# Mutating a nanobody against a Helicobacter holo-[acyl-carrier-protein] synthase

Target sequence: MFEVGIDLIHISRIKDASLKYGEHFLRRFLNEDELKLVTLESNINYQKVAGVWALKEACAKALKTGIGRELSFHDMVYFKTSSAPNLTLSPRALEKFKVKKISVSLSHDKDLLIAICNIFKD

Starting nanobody sequence: DVQLQASGGGSVQAGGSLRLSCVASQNIFRNAVMGWYRQVPGSQRERVALIGRSDTYYAGSVEGRFTISRDNAKNSIYLQMNNLKPEDSAVYYCRAFTTDEYWGQGTQVTVSS

Backbone model:
């Protein structure tokens, strides 16, 4: 069964939330490795932050669940291979949703960023 | 190419122990949720144990008896199976998941009473 999720956001909205709520906001949806990926010399790249946010939102939509008790932000793990974005799942989420394949893509233009997540599952 | 090599199966008396091993290629192992599944002929594969970077998940029927572990230096996972029961008899498969799933060859575990 193939499922798809899409999320469209304004990068500035993520930046404003990050500046208003500080590191606490970022750590709500980023683990330590992800935080390192969006930070360069103590400077946060808010386009990358928005990308990770949008990927996780798109994944939750593809799984047809909200982000909460069933699927947390930390059940979805962002990483890069050959500069391409990837998303995988925690053991708990993999077991719960029986996912066989995840494919993601990002695009942005100025302040707009879109993420798509395709999931193949049983 | 991802390649998973499973080993350690065999025959044992009920109450005995076995240790399964699975080695994966480095390019998949680093970010993978690794795991063990088992299958009895005529049934679907069932999940036995999963291991991520620091967290584990066990099927209820094996919790307390089986332990999954990870050796990142050897790109390997292990399944220590203690207090084995006849109902644990199955072909055991290693699985890796990053953005796609990969399966190893099965290894037979036979537990006799």
């Amino acid at each position: 069964m193939f499922e798809v999720g899409i999320d469209l956001i304004h990068i500035s909205r993520i930046k404003d939330a990050s500046l208003k709520y500080g590191e606490h906001f970022l750590r709500r949806f980023l683990n330590e490795d992800e935080l390192k990926l969006v930070t360069l010399e103590s400077n946060i790249n808010y386009q990358k932050v928005a990308g990770v946010w949008a990927l996780k939102e798109a994944c939750a939509k593809a799984l047809k669940t909200g982000i909460g008790r069933e699927l947390s932000f930390h059940d979805m793990v962002y990483f890069k291979t050959s500069s391409a974005p990837n998303l995988t799942l925690s053991p708990r989420a993999l077991e719960k949703f029986k996912v066989k394949k995840i494919s993601v893509s990002l695009s942005h233009d100025k302040d707009l960023l879109i993420a798509i997540c395709n999931i193949f599952k049983d | 190419d991802v390649q998973l090599q499973a080993s350690g199966g065999g025959s044992v008396q009920a109450g005995g122990s076995l240790r399964l091993s699975c080695v994966a290629s480095q390019n998949i192992f680093r970010n993978a949720v690794m795991g063990w599944y088992r299958q009895v002929p005529g049934s679907q594969r069932e999940r036995v144990a999963l291991i991520g970077r620091s967290d584990t998940y066990y099927a209820g029927s094996v919790e307390g008896r089986f332990t999954i572990s990870r050796d990142n230096a050897k790109n390997s996972i292990y399944l220590q199976m203690n207090n084995l029961k006849p109902e644990d008899s199955a072909v055991y498969y290693c699985r890796a998941f990053t953005t796609d799933e990969y399966w190893g060859q099965g290894t037979q575990v036979t537990v006799s009473s």

The target is holo-[acyl-carrier-protein] synthase, or a domain of it, from an unclassified Helicobacter. Its site combines helical residues (Asp33, Pro91, Arg92, Leu94, Glu95) with strands bearing Val77, Phe79, Asn86 to Leu89, and Val99 to Ile102. Both chains are numbered sequentially, without an antibody scheme.

All structures and binding effects here are computed predictions, not measurements. Each variant is built on and compared with the reference, meaning the best design so far.

## Y57F and F97L

Tyr57 in CDR2 hydrogen-bonds to target Glu95, while Phe97 in CDR3 rests against target Leu94 and Val99 to Ile102. How would Y57F with F97L change engagement?

Predicted engagement weakens greatly, and no reliable pose emerges. Losing either the hydroxyl at 57 or the ring at 97 could be responsible.

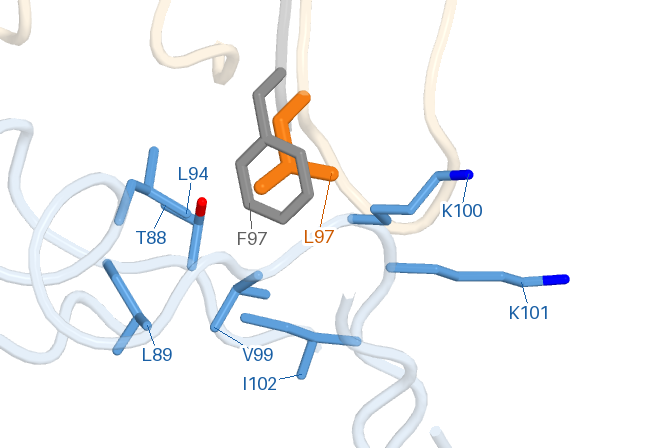
F97L near target Leu94 and Val99 to Ile102, with the old side chain gray, the new one orange and target residues blue. Throughout, dashed lines are the polar contacts of just the one model drawn; a bond that most other predictions lack is treated as absent in the text.

## R30K and T98I

Arg30 in CDR1 has no steady partner, and the backbone of Thr98 in CDR3 hydrogen-bonds to target Thr88. How would a binder carrying R30K and T98I fare?

Likely better, and it becomes the reference. Lys30 forms a salt bridge with target Asp33, while Ile98 keeps the backbone bond and meets target Phe79, as does binder Phe29. Either the charge pair or the nonpolar contact may help.

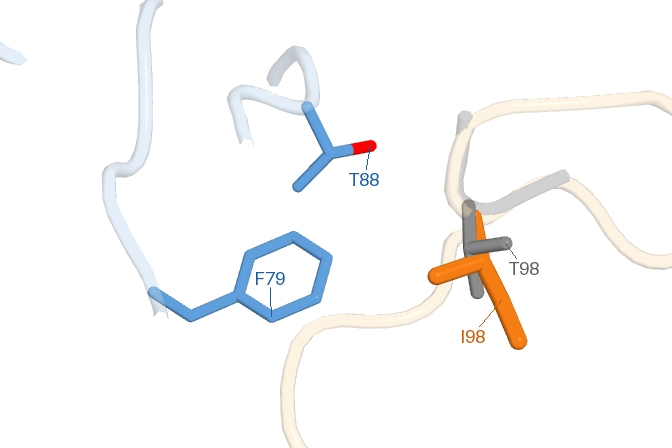
T98I beside target Phe79 and Thr88.

## Y57D

Binder Tyr57 lies against target Glu95. What would Y57D do to complex formation?

Formation is predicted to be favoured, and Y57D is carried forward. Asp57 only grazes target Pro91, Arg92 and Glu95, so the contacts do not explain the gain, though the ring appears dispensable.

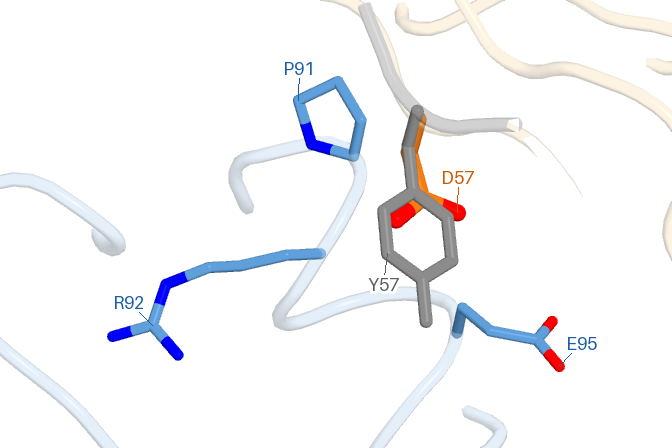
Y57D beside target Pro91, Arg92 and Glu95.

## L50P

Leu50 in CDR2 sits against target Pro91. Would L50P compromise the binder's hold?

Yes, the predicted hold loosens. Pro50 touches target Glu95 instead, and salt bridges from binder Arg47 to target Glu95 and binder Asp100 to target Lys101 disappear. Proline may fit less well and strain the backbone.

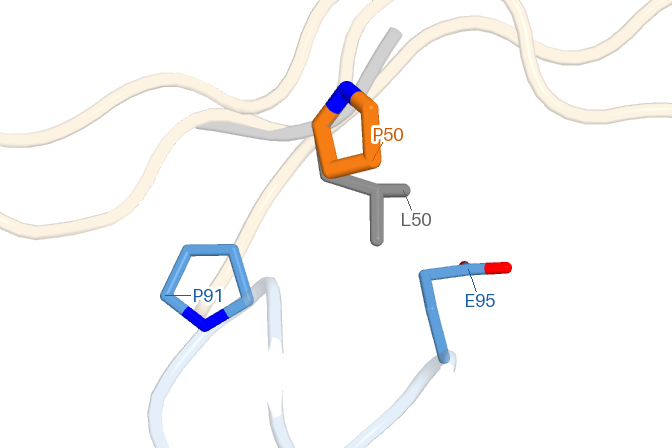
L50P beside target Pro91 and Glu95.

## D57E and E101M

Binder Asp57 skims the target helix, while Glu101 in CDR3 contacts target Lys100 and shares a backbone hydrogen bond with it. Do D57E and E101M leave binding intact?

No, predicted binding is badly impaired. Glu57 reaches target Pro91 and Arg92, but Met101 touches Lys100 without the backbone bond, and binder Arg95 loses its bond to target Val99. CDR3 may be loosening from the strand, though neither mutation is tested alone.

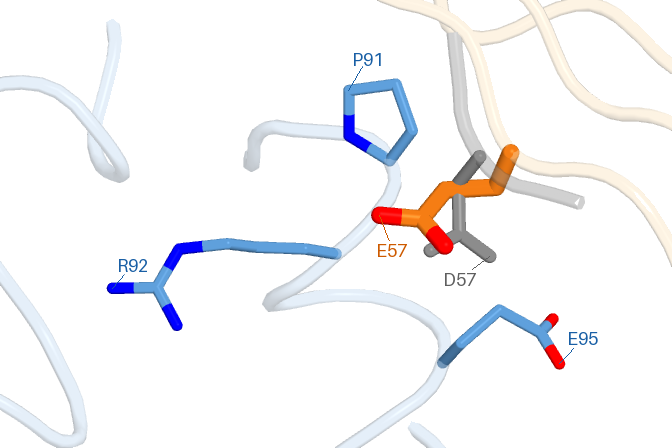
D57E near target Pro91, Arg92 and Glu95.

## N31A and R95E

Asn31 in CDR1 brushes target Phe79 and Thr88, and Arg95 in CDR3 hydrogen-bonds to the backbone of target Val99. How do N31A and R95E affect binding strength?

Computed strength falls steeply, with no dependable pose. Glutamate's side chain cannot donate arginine's hydrogen bond, which makes R95E the likelier cause without clearing N31A.

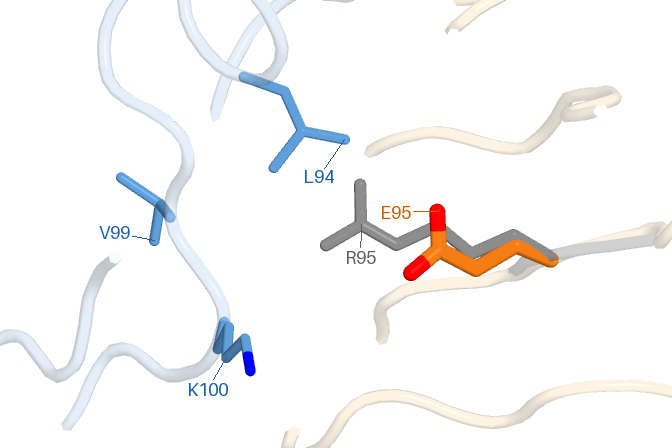
R95E, laid onto the earlier design's pose, near target Leu94, Val99 and Lys100.

## L50W

Binder Leu50 contacts target Pro91. How would the larger side chain of L50W change engagement?

Modelled engagement is much weaker. Trp50 keeps Pro91 and adds a hydrogen bond to target Glu95, but binder Asp55 leaves Pro91. The bulky ring may crowd CDR2 at a cost the new bond cannot repay.

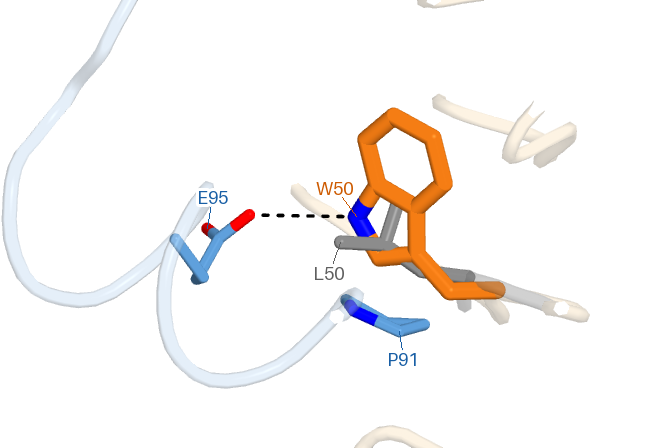
L50W beside target Pro91 and Glu95.

## V33A

Val33 in CDR1 nestles against target Pro91 and Leu94. Were the binder to carry V33A, how would it fare?

Likely worse than the reference. Ala33 retains Pro91 but no longer reaches Leu94, probably leaving a nonpolar gap that new contacts elsewhere do not offset.

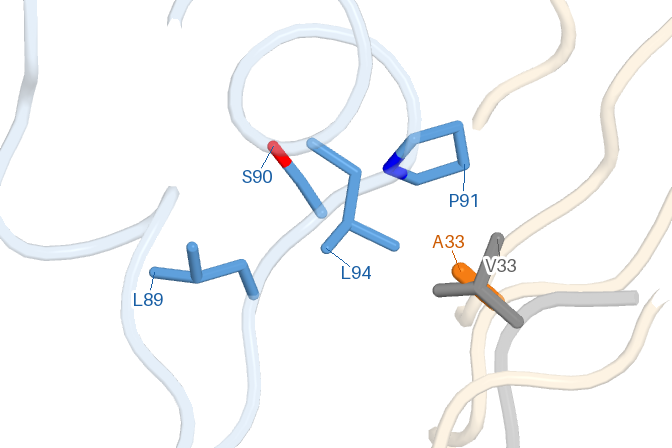
V33A near target Pro91 and Leu94.

## R53Y and R95L

Arg53 in CDR2 forms a salt bridge with target Asp33, and binder Arg95 bonds to the backbone of target Val99. What would R53Y and R95L do to complex formation?

Formation is predicted to be strongly disfavoured. Tyr53 lies against the target's Asn31 and Asp33 without a charge pair, and Leu95 scarcely reaches target Leu94. Either lost polar link could matter.

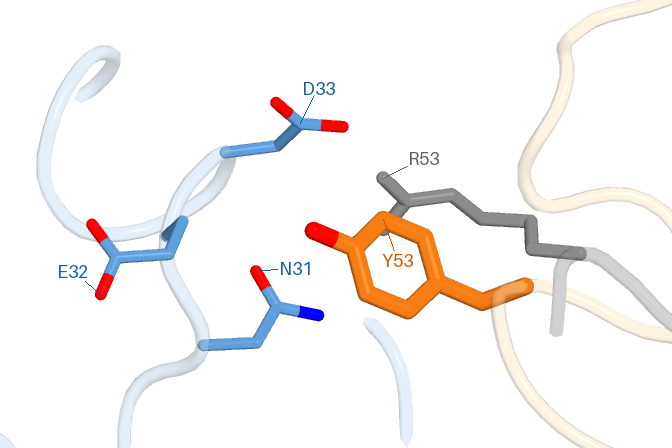
R53Y beside target Asn31, Glu32 and Asp33.

## L50Y and D55L

Leu50 and Asp55 in CDR2 both touch target Pro91. Would L50Y with D55L compromise the hold?

Yes, severely, according to the prediction. Tyr50 stays on Pro91, Leu55 finds no steady partner, and binder Asp100 loses its salt bridge. Crowding at 50 would echo L50W, but D55L may contribute.

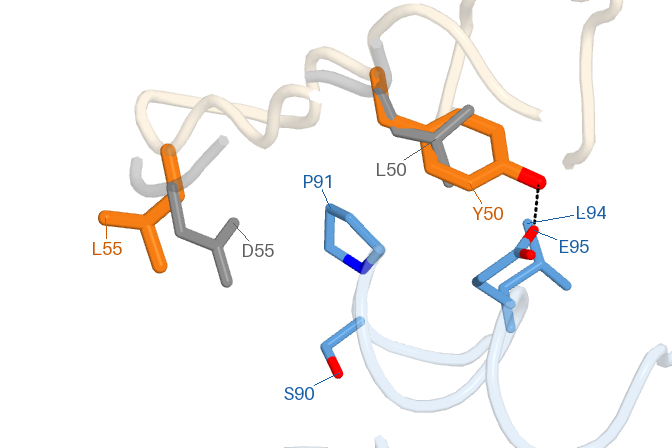
L50Y and D55L near target Pro91, Leu94 and Glu95.

## F97R and D100Y

Binder Phe97 covers target Leu94 and Val99 to Ile102, and Asp100 in CDR3 forms a salt bridge with target Lys101. Do F97R and D100Y leave binding intact?

No, predicted binding is far poorer and the pose is uncertain. Placing a charge on a largely nonpolar patch is probably costly, as may be removing the acid beside Lys101.

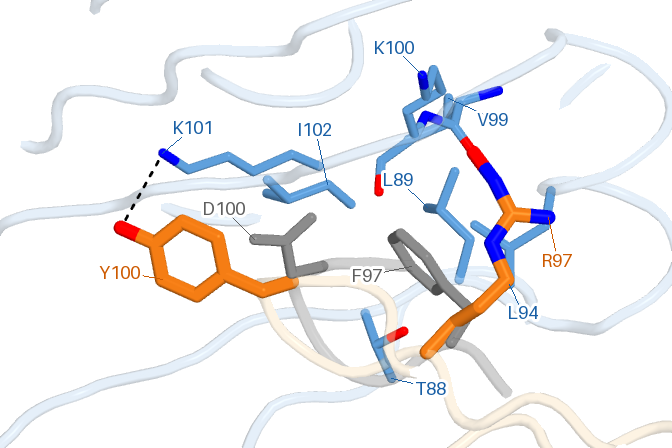
F97R and D100Y near target Leu94 and Val99 to Ile102.

## F97R and D100E

Binder Phe97 and Asp100 again start on that patch and on target Lys101, respectively. How does F97R affect binding strength when paired with the charge-preserving D100E?

Expected strength drops sharply, again without a trustworthy pose. Keeping the acid brings no rescue, which points toward Arg97 without isolating it.

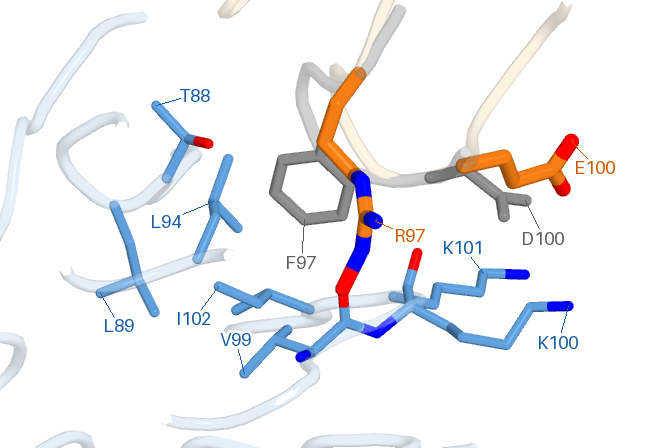
F97R and D100E near target Leu94 and Val99 to Ile102.

## I98Y and D100R

Binder Ile98 touches target Phe79 and bonds through its backbone to target Thr88, while binder Asp100 pairs with target Lys101. How would I98Y and D100R change engagement?

Predicted engagement weakens greatly. Tyr98 keeps the backbone bond but loses Phe79, and Arg100 touches Lys101 with no salt bridge. Repulsion between these positive side chains is a plausible contributor.

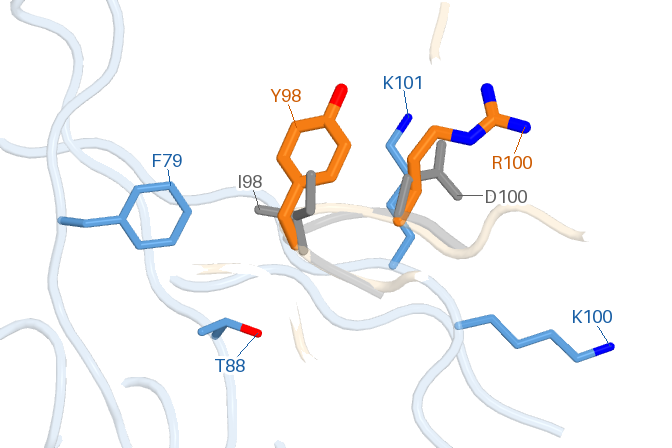
I98Y and D100R near target Phe79, Thr88 and Lys101.

## F97W and T99R

Binder Phe97 spans target Leu94 and Val99 to Ile102. Thr99 in CDR3 touches target Phe79 and Asn86 and shares a backbone bond with Ile102. How would a variant with F97W and T99R fare?

Likely far worse than the reference. Trp97 gains target Thr88 and a bond to the backbone of target Lys100, but loses Lys101. Arg99 keeps its backbone bond and hydrogen-bonds to Asn86, but gives up threonine's packing. The larger side chains may fit poorly despite the added bonds.

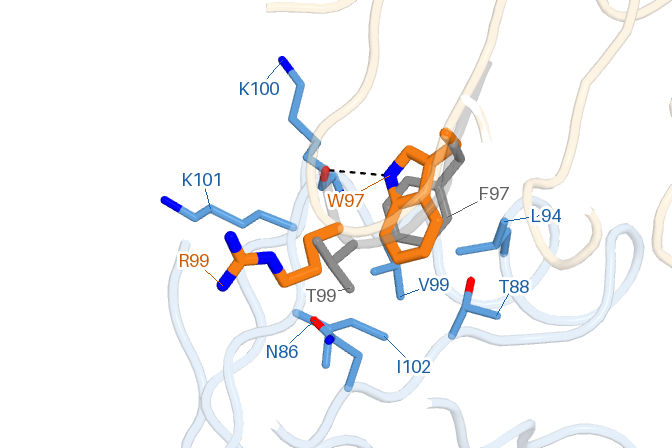
F97W and T99R near target Asn86, Thr88, Lys100 and Ile102.

## F29W and I98T

In the current reference, Phe29 in CDR1 has no steady contact, while binder Ile98 touches target Phe79 and bonds to target Thr88. What would F29W and I98T do to complex formation?

Formation is predicted to be favoured, making this the reference. Trp29 settles against Phe79 and Thr88, while the restored Thr98 leaves Phe79 but keeps its backbone bond. The broad indole may take over isoleucine's nonpolar role, though the two effects are not separated.

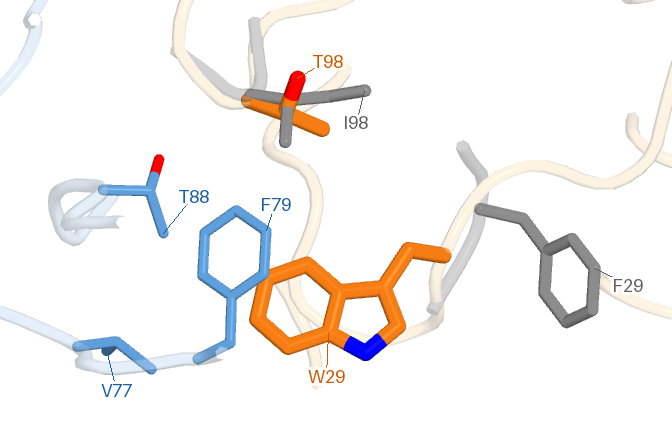
F29W and I98T near target Val77, Phe79 and Thr88.

## V33L

Binder Val33 meets target Pro91 and Leu94. Would the extra carbon of V33L compromise the hold?

Yes, the modelled hold is far weaker. The pose shifts, and Leu33 trades Leu94 for target Val77. Binder Trp29 loses target Thr88, and binder Arg95 loses target Val99. Leucine seems to push the binder out of place.

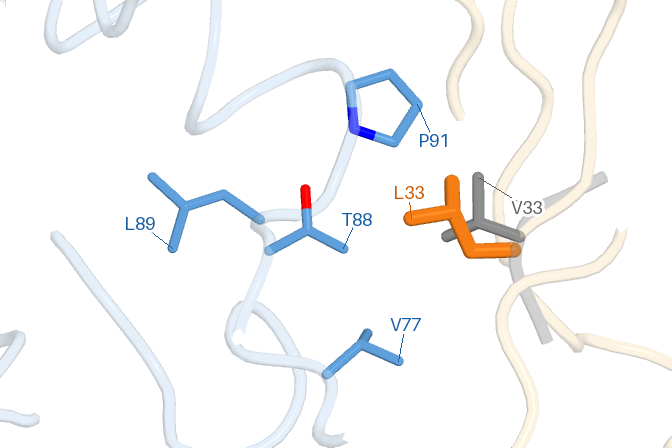
V33L near target Val77 and Pro91, with the old binder laid onto the new pose.

## L50T and G52P

In CDR2, Leu50 rests on target Pro91 and Gly52 just reaches it. Do L50T and G52P leave binding intact?

No, predicted binding suffers heavily. Both new residues contact Pro91, but binder Asp55 and Asp57 lose it. Rigid proline may reshape the loop, or threonine may replace leucine poorly.

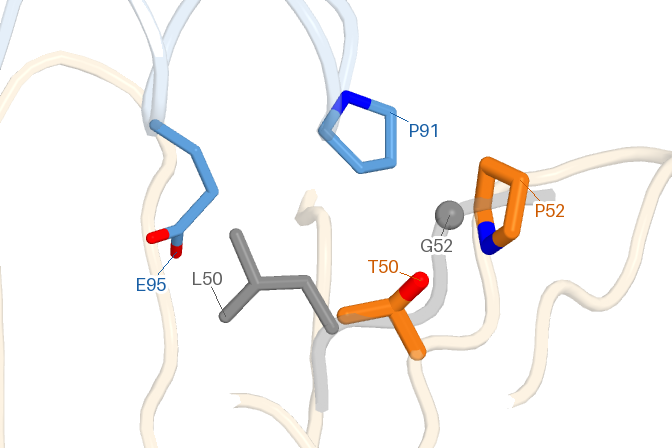
L50T and G52P beside target Pro91 and Glu95.

## F97H and T98M

Binder Phe97 lies across target Leu94 and Val99 to Ile102, and the backbone of binder Thr98 bonds to target Thr88. How do F97H and T98M affect binding strength?

Computed strength decreases greatly. His97 hydrogen-bonds to the Lys100 backbone but contacts only Leu94 and Lys100. Met98 keeps its bond and adds target Phe79, while binder Trp29 loses Thr88. Histidine may be too small and polar, and methionine may disturb Trp29.

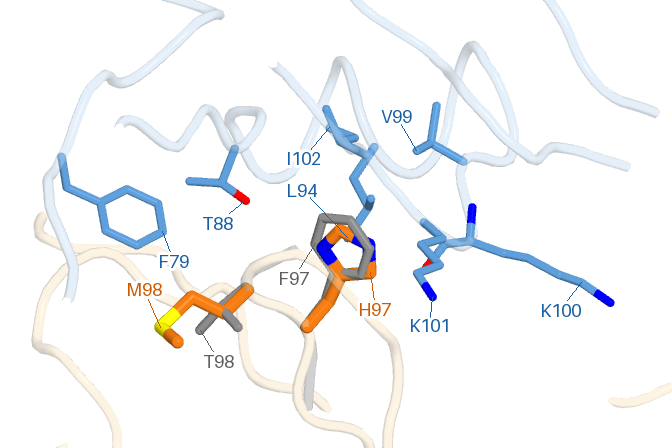
F97H and T98M near target Phe79, Thr88, Leu94 and Lys100.

## V33F

Binder Val33 sits against target Pro91 and Leu94. How would V33F change engagement?

Predicted engagement is much weaker. Phe33 keeps both partners, but binder Trp29 leaves target Phe79 and Thr88, and binder Arg47 loses its salt bridge to target Glu95. The ring probably acts as a wedge.

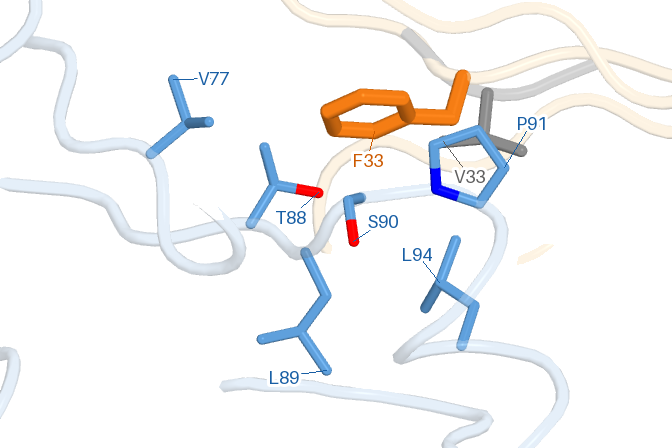
V33F near target Thr88, Pro91 and Leu94.

## The resulting design

The best design carries F29W, R30K and Y57D. It is predicted to bind far better than the start, with a confidently modelled interface.

Final sequence: DVQLQASGGGSVQAGGSLRLSCVASQNIWKNAVMGWYRQVPGSQRERVALIGRSDTDYAGSVEGRFTISRDNAKNSIYLQMNNLKPEDSAVYYCRAFTTDEYWGQGTQVTVSS

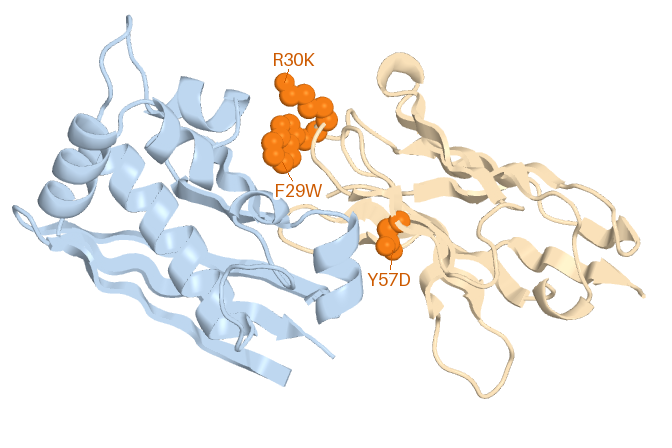
The final complex, with the target pale blue, the binder pale orange and the side chains changed by F29W, R30K and Y57D as orange spheres.

## What this target wants from a binder

The predictions favour a CDR3 lying along the target's strands, held by backbone hydrogen bonds from binder positions 98, 99 and 101 and by Arg95's bond to target Val99. Phenylalanine appears to suit position 97: every replacement fares far worse, although each comes with a second mutation.

Against the target helix at Pro91, they favour moderately sized aliphatic side chains, valine at binder position 33 and leucine at 50, with aspartate preferred to tyrosine at 57. Target Phe79 seems to reward nonpolar cover, supplied by binder Trp29. The favoured design also matches charges, pairing binder Lys30 and Arg53 with target Asp33, framework Arg47 with target Glu95, and binder Asp100 with target Lys101.

The predictions argue against resizing binder position 33 or placing proline or large rings at 50, and more tentatively against reversing the charge at 95 or 100. An added hydrogen bond is a poor reason to keep a mutation that disturbs the surrounding fit.